Interviewer: A phenylalanine sits on a helix of our target, a ribosomal protein/NADH dehydrogenase domain-containing protein from Kickxellaceae, and the binder is a nanobody modelled against it.

The target sequence is MKIDKILSALESGLGATRLSPNISGLTLTLSQRTRASGARHFWREHLRRIQFANPALPITVNYPREPCPPKLDIQFANASVETISVSGMKSEDICKRLLEKSV

The starting nanobody is EVQLVESGGGVVQPGRSLRLSCAASGFTFDYYTDHWVRQAPGKGLEWIGNINSGGTTYYNPSLKSLVTISRDDSTNTLYLQMNSLRAEDTAIYYCARLEGPDYYDDDDNDAYVSWGKGTLVTVSS

This is the structural model for those sequences.
Amino acid sequence: MKIDKILSALESGLGATRLSPNISGLTLTLSQRTRASGARHFWREHLRRIQFANPALPITVNYPREPCPPKLDIQFANASVETISVSGMKSEDICKRLLEKSV
Amino acid sequence: EVQLVESGGGVVQPGRSLRLSCAASGFTFDYYTDHWVRQAPGKGLEWIGNINSGGTTYYNPSLKSLVTISRDDSTNTLYLQMNSLRAEDTAIYYCARLEGPDYYDDDDNDAYVSWGKGTLVTVSS
Repeated sequence: MKIDKILSALESGLGATRLSPNISGLTLTLSQRTRASGARHFWREHLRRIQFANPALPITVNYPREPCPPKLDIQFANASVETISVSGMKSEDICKRLLEKSV
Repeated sequence: EVQLVESGGGVVQPGRSLRLSCAASGFTFDYYTDHWVRQAPGKGLEWIGNINSGGTTYYNPSLKSLVTISRDDSTNTLYLQMNSLRAEDTAIYYCARLEGPDYYDDDDNDAYVSWGKGTLVTVSS
């Protein structure tokens, strides 16, 4: 079945890894009206892999109607927040940038 | 884009029943298939079953006697009824919508799947 292929693809690959406990949350913001194909592909593929590898990690996707720059907010355990502008980035590069913060 | 939100999870005693909901909103093609999938602690993803836009259901054979999938088209809500719950049914339960006909073109299907956030079911005495 097609669902079996989809589930298999989510259980491995870039993003299918346990993040360090220093990351306490993720928020992805991308607009319905802004074409950001890298960020959208990151949302559908890499972020889902992270979700399923890290089921206790809070992950929020904000999907506003009004145009806004796409961004990824990384919440750290020390209460700091780092924002990555993901405009124009390829999905793989977004994921790698996030993984670099998992120390 | 379709948005999916699961609800109805919580702590439940063994032997009890529980119904989960998945509210769907946003654009939907004429043909789609809704799925329930679960992830037990430390385990991979396990397919539970599906219901297509025409109302036909299919189930994981190992779970078929325990679950029933239904959908209320007037509220755009997918349901998972679970009976005789056991500790091994403890998991995060997700709904997913695959848009488009079920056909042999495997290369493009990931572009048309939407996932919910999940709802936790804990079966504990």

How do they meet?

Designer: That phenylalanine, target F52, lies against binder framework residues Q39, L45, Y94 and W115, numbered sequentially rather than by an antibody scheme. The binder's CDR3 loop meets the target's first helix around K2, K5 and I6. All structures and outcomes here come from computation, not measurement.

Interviewer: What happens with the binder edits H35Y and V113E?

Designer: H35 in CDR1 rests on target I3, and V113 in CDR3 on target I6. The pair is predicted to diminish binding, so the start remains the working design. No reliable pose emerges. A charge against a hydrophobic patch could be costly, as could the larger ring.

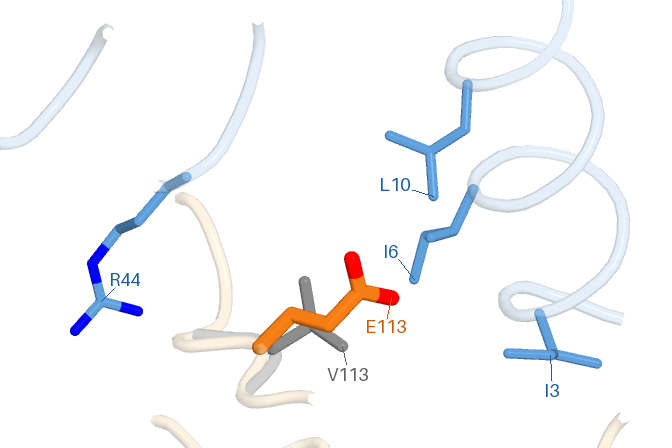
V113E overlaid on the earlier pose near target I3, I6, L10 and R44, with the old side chain gray, the new one orange and target residues blue. In every panel, a dashed line is a polar contact in that particular model; the text counts only contacts that most of the models share.

Interviewer: And D102G with A111I, both in CDR3?

Designer: D102 grazes target K2, while A111 has no lasting contact. This design is predicted to bind more tightly and becomes the working design. I111 lies against target K2, and the backbones of binder G102 and D105 hydrogen-bond to that lysine. Glycine may let the loop turn around its charged tip while isoleucine covers its hydrocarbon stem, but their contributions can't be separated.

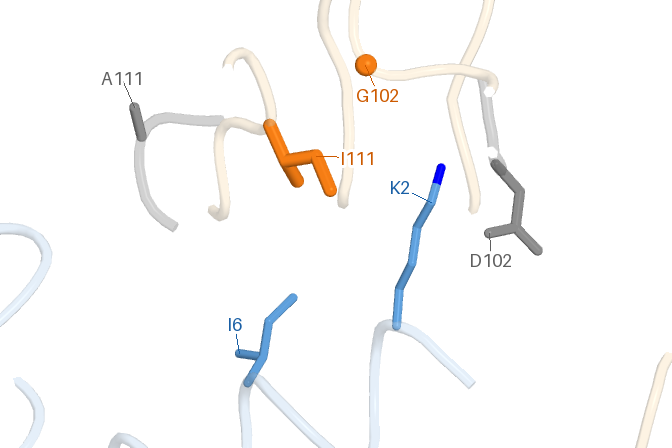
A111I and D102G near target K2 and I6, with the old binder overlaid on the new pose.

Interviewer: What about I111Y?

Designer: I111 leans on target K2. Predicted binding is about unchanged, so isoleucine stays. Tyrosine reaches target I6 as well as K2, suggesting that either large side chain can cover this spot.

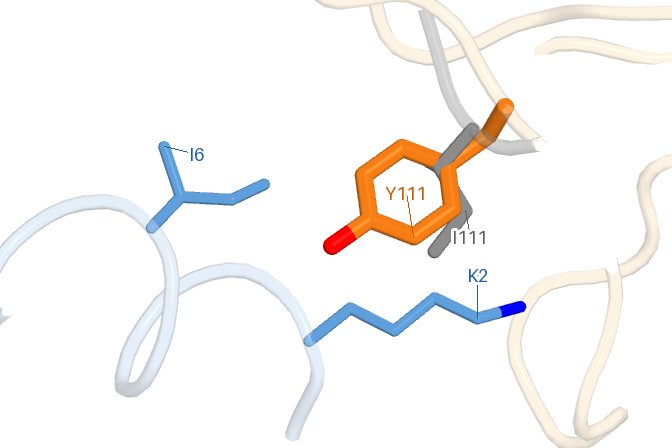
I111Y beside target K2 and I6.

Interviewer: How do L98R and Y103W fare?

Designer: In CDR3, L98 sits against target I3 and I6, and Y103 skims target K2. The design is predicted to bind far more weakly and is set aside. It has no dependable pose, plausibly because arginine brings a charge among the isoleucines, though the tryptophan may contribute.

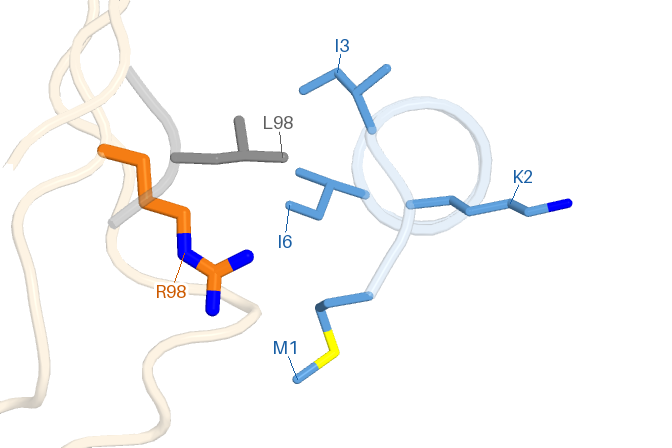
L98R near target M1, K2, I3 and I6.

Interviewer: And I111D with Y112E?

Designer: I111 covers target K2, and Y112 just brushes target R44. These edits are predicted to diminish binding sharply, and neither is kept. Acids might seem suited to those basic neighbours, but no convincing pose results. Losing nonpolar surface may outweigh any attraction between charges.

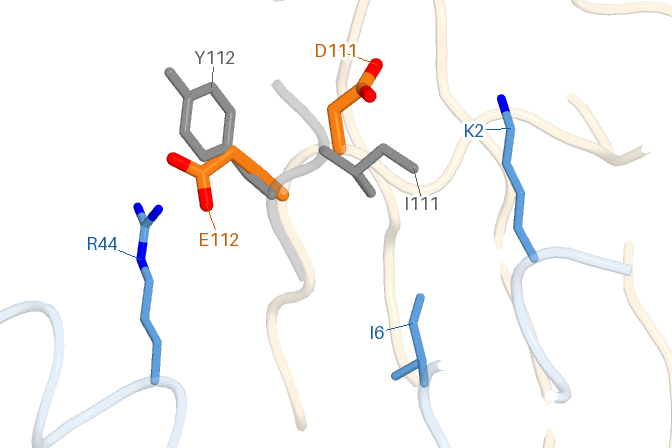
I111D and Y112E overlaid on the earlier pose near target K2, I6 and R44.

Interviewer: What about L98R paired with D105S?

Designer: L98 contacts target I3 and I6, and the D105 backbone bonds to target K2. Predicted binding is much weaker, so the working design stands. Again the pose is uncertain. L98R is the likely cause, given similar results with different partners, although it never appears alone.

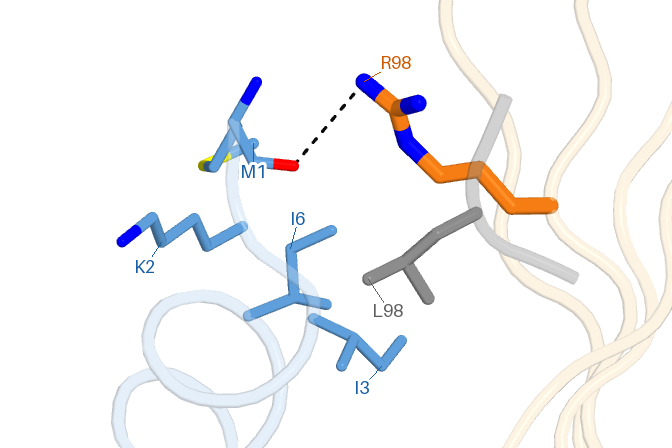
L98R with target M1, K2, I3 and I6.

Interviewer: What do D108W and Y112Q do?

Designer: D108 has only a glancing contact with target K5, as Y112 does with target R44. The pair is predicted to diminish binding greatly and is dropped. There is no trustworthy pose, and such faint original contacts don't explain so large an effect.

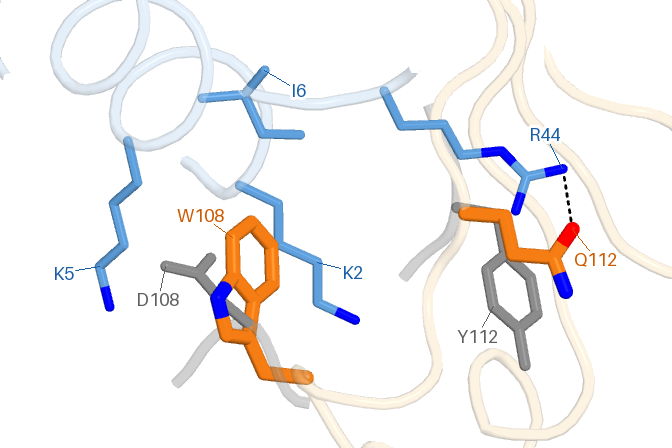
D108W and Y112Q near target K2, K5, I6 and R44.

Interviewer: And Y104S alone?

Designer: Y104, also in CDR3, grazes target K2. Predicted binding holds level, and tyrosine stays. The backbones of binder S104 and D107 now hydrogen-bond to that lysine, so extra bonds in a model need not bring a gain.

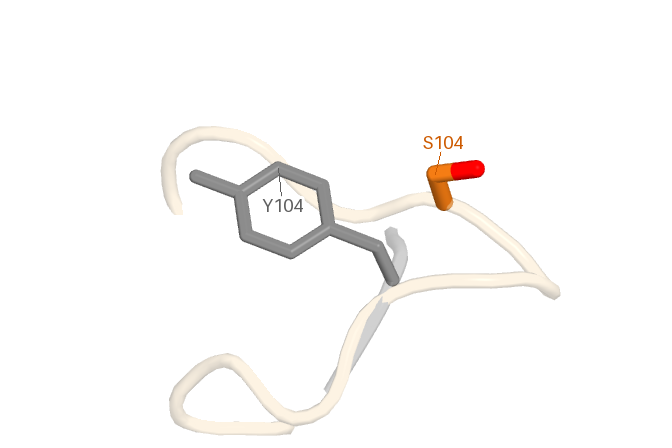
Y104S, with the old binder overlaid on the new pose.

Interviewer: How about Y58K with Y104R?

Designer: Y58 in CDR2 has no persistent contact, and Y104 only skims target K2. Together the edits are predicted to boost binding, and both enter the working design. Neither new residue steadily touches the target, and binder W47 loses its contact with target M1, so the contacts leave this gain unexplained.

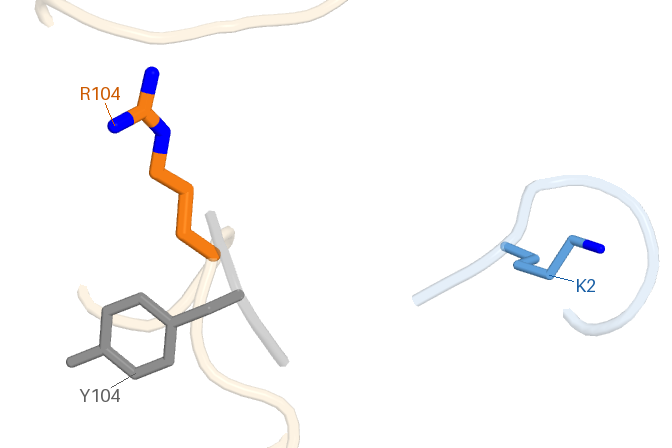
Y104R near target K2.

Interviewer: What does L98F do?

Designer: L98 rests on target I3 and I6. The design is predicted to bind about as tightly, so leucine remains. Phenylalanine meets the same isoleucines, which suggests there is room for a nonpolar ring.

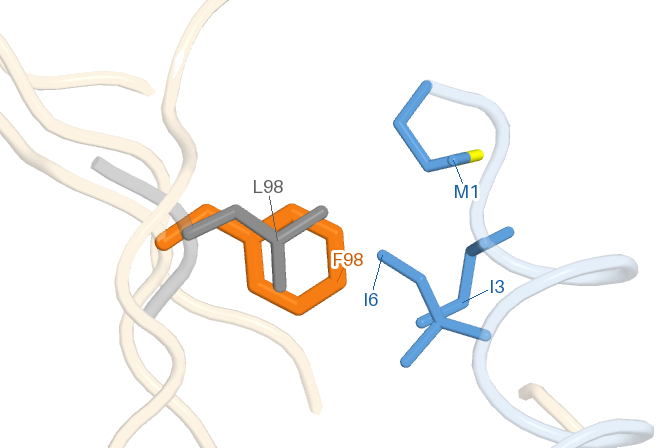
L98F beside target M1, I3 and I6.

Interviewer: And L98I?

Designer: This replaces the same leucine over target I3 and I6. Predicted binding hardly moves, and the edit isn't kept. Isoleucine retains only the I6 contact, so hydrophobic character seems to matter more here than exact shape.

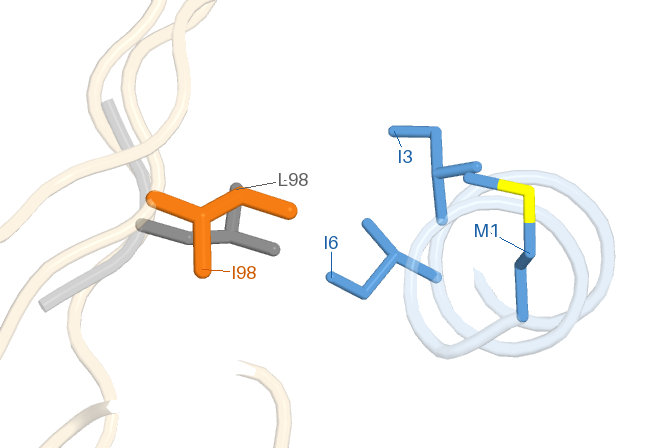
L98I beside target M1, I3 and I6.

Interviewer: What about V113L?

Designer: V113 touches target I6. Leucine is predicted to boost binding and joins the working design. It spans target I3 and I6, probably because its extra length fills the space better. Nearby, binder W47 regains target M1, while binder L45 loses target L10 and binder L98 loses target I6.

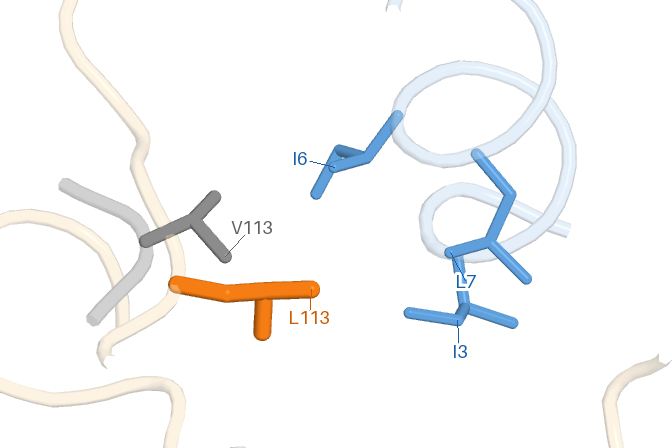
V113L among target I3, I6 and L7.

Interviewer: And L113F?

Designer: L113 bridges target I3 and I6. With phenylalanine the nanobody is predicted to bind more weakly, so leucine stays. The ring reaches both isoleucines, but binder W47 parts from target M1. The added bulk may nudge the neighbouring surfaces apart.

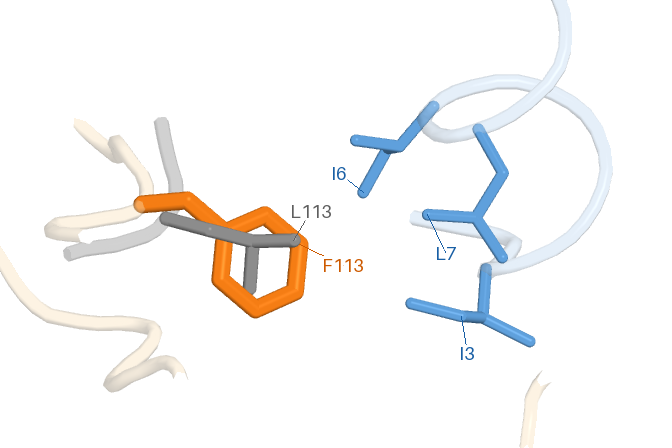
L113F among target I3, I6 and L7.

Interviewer: How do H35M and D107E fare?

Designer: H35 lies on target I3, and D107 in CDR3 brushes target K2. The pair is predicted to diminish binding and is left out. M35 still meets I3, but E107 has no stable contact, binder L113 loses target I3, and binder W47 loses target M1. Methionine may disturb the packing around it, though neither edit is isolated.

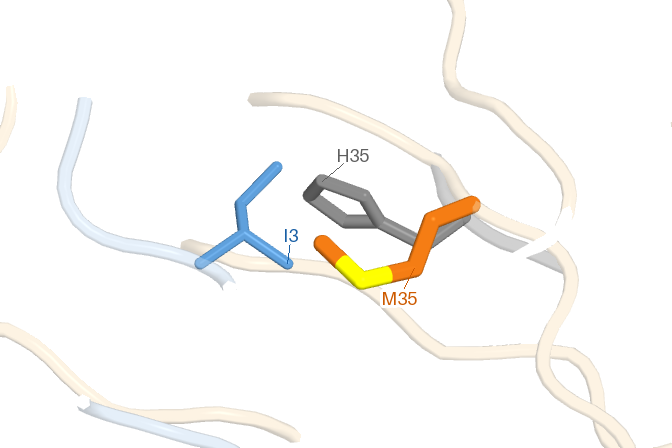
H35M beside target I3.

Interviewer: What about D105G with L113T?

Designer: D105 now only grazes target K2, while L113 covers target I3 and I6. This design is predicted to bind more weakly, so neither edit carries forward. G105 has no steady contact and T113 scarcely reaches I6, although binder L45, L98 and D107 pick up target L10, I6 and K2, respectively. A small, polar threonine probably covers the patch poorly, but the glycine could also matter.

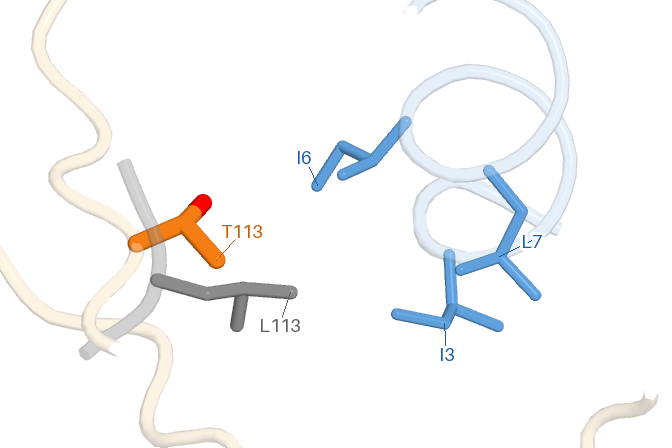
L113T among target I3, I6 and L7.

Interviewer: And Y112R?

Designer: In the working design, Y112 hydrogen-bonds to target H41 and lies along target R44. Arginine is predicted to diminish binding, so tyrosine remains. Binder L98 regains target I6, but the H41 bond is gone, and R112 presses a positive charge close to R44. Repulsion is a likely cost.

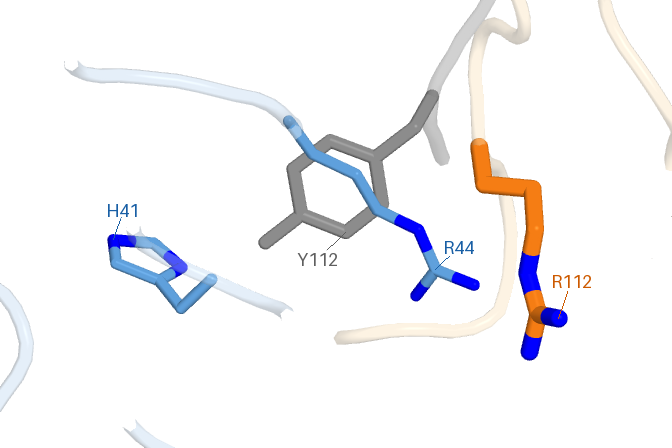
Y112R beside target H41 and R44.

Interviewer: What happens with D106N and Y112F?

Designer: The D106 backbone bonds to target K2, and Y112 engages target H41 and R44. Predicted binding is much the same, leaving the working design in place. N106 only skims K2, while F112 keeps the R44 contact without the H41 bond. That suggests the ring matters more than its hydroxyl.

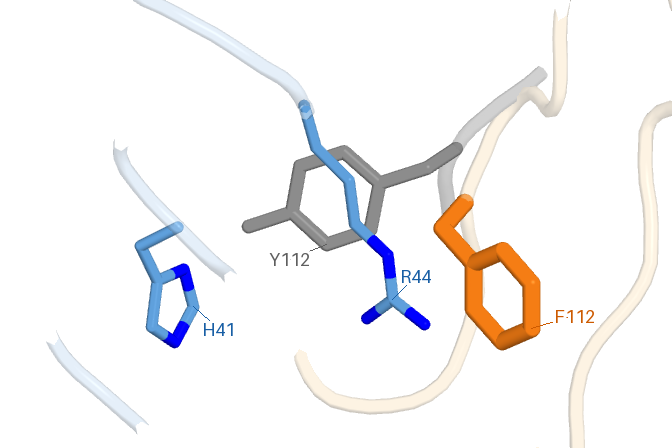
Y112F beside target H41 and R44.

Interviewer: How about K58R with D107G?

Designer: K58 lightly touches target M1, and D107 target K2. No real change in binding is predicted, and neither edit is adopted. R58 remains at the fringe of M1 and G107 has no lasting contact, consistent with both positions being peripheral.

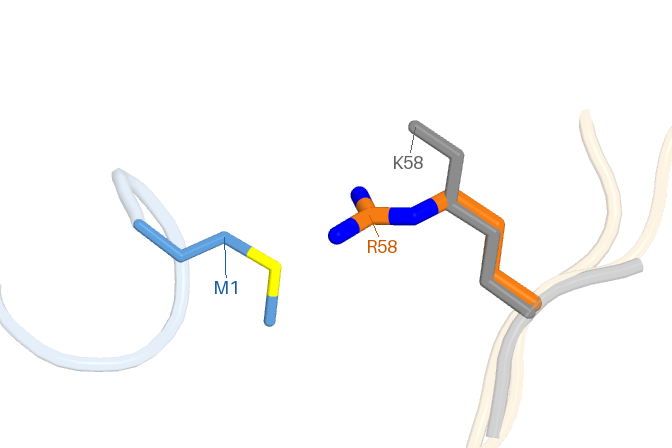
K58R near target M1.

Interviewer: And D106F?

Designer: D106 hydrogen-bonds through its backbone to target K2. The design is predicted to bind about equally well, and aspartate stays. F106 makes no steady contact, so that bond appears dispensable.

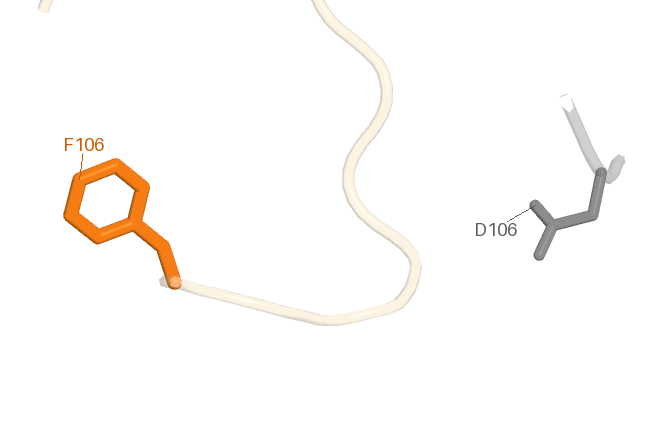
D106F, with the old binder overlaid on the new pose.

Interviewer: Which design comes out best overall?

Designer: The one carrying Y58K, D102G, Y104R, A111I and V113L. It is predicted to bind far more tightly than the start, with moderate confidence in the modelled interface.

Its sequence is EVQLVESGGGVVQPGRSLRLSCAASGFTFDYYTDHWVRQAPGKGLEWIGNINSGGTTKYNPSLKSLVTISRDDSTNTLYLQMNSLRAEDTAIYYCARLEGPGYRDDDDNDIYLSWGKGTLVTVSS

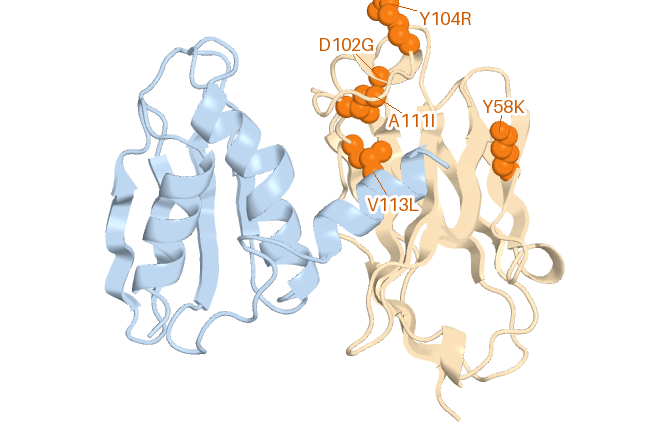
The whole final complex, with the target pale blue, the binder pale orange and side chains that differ from the start as orange spheres.

Interviewer: So what does this target want from a binder?

Designer: The predictions favor hydrophobic cover for its helices. Binder Q39, L45, Y94 and W115 surround target F52, binder V37 and W115 meet target L7, and binder E1 forms a salt bridge with target R44, though no edit tests these positions. Over target I3 and I6, the predictions favor leucine at binder position 113 above smaller valine or bulkier phenylalanine, with H35 retained and a nonpolar residue at 98.

They also favor isoleucine or tyrosine at binder position 111, against target K2, and an aromatic ring at 112, against target R44. Binder G102, K58 and R104 belong to favorable pairs, with their individual roles unresolved, while 106 is tolerant. The predictions argue against arginine at 112 and, less directly because those edits come in pairs, against charge at 98, 111 or 113 and against trading the ring at 112 for glutamate or glutamine.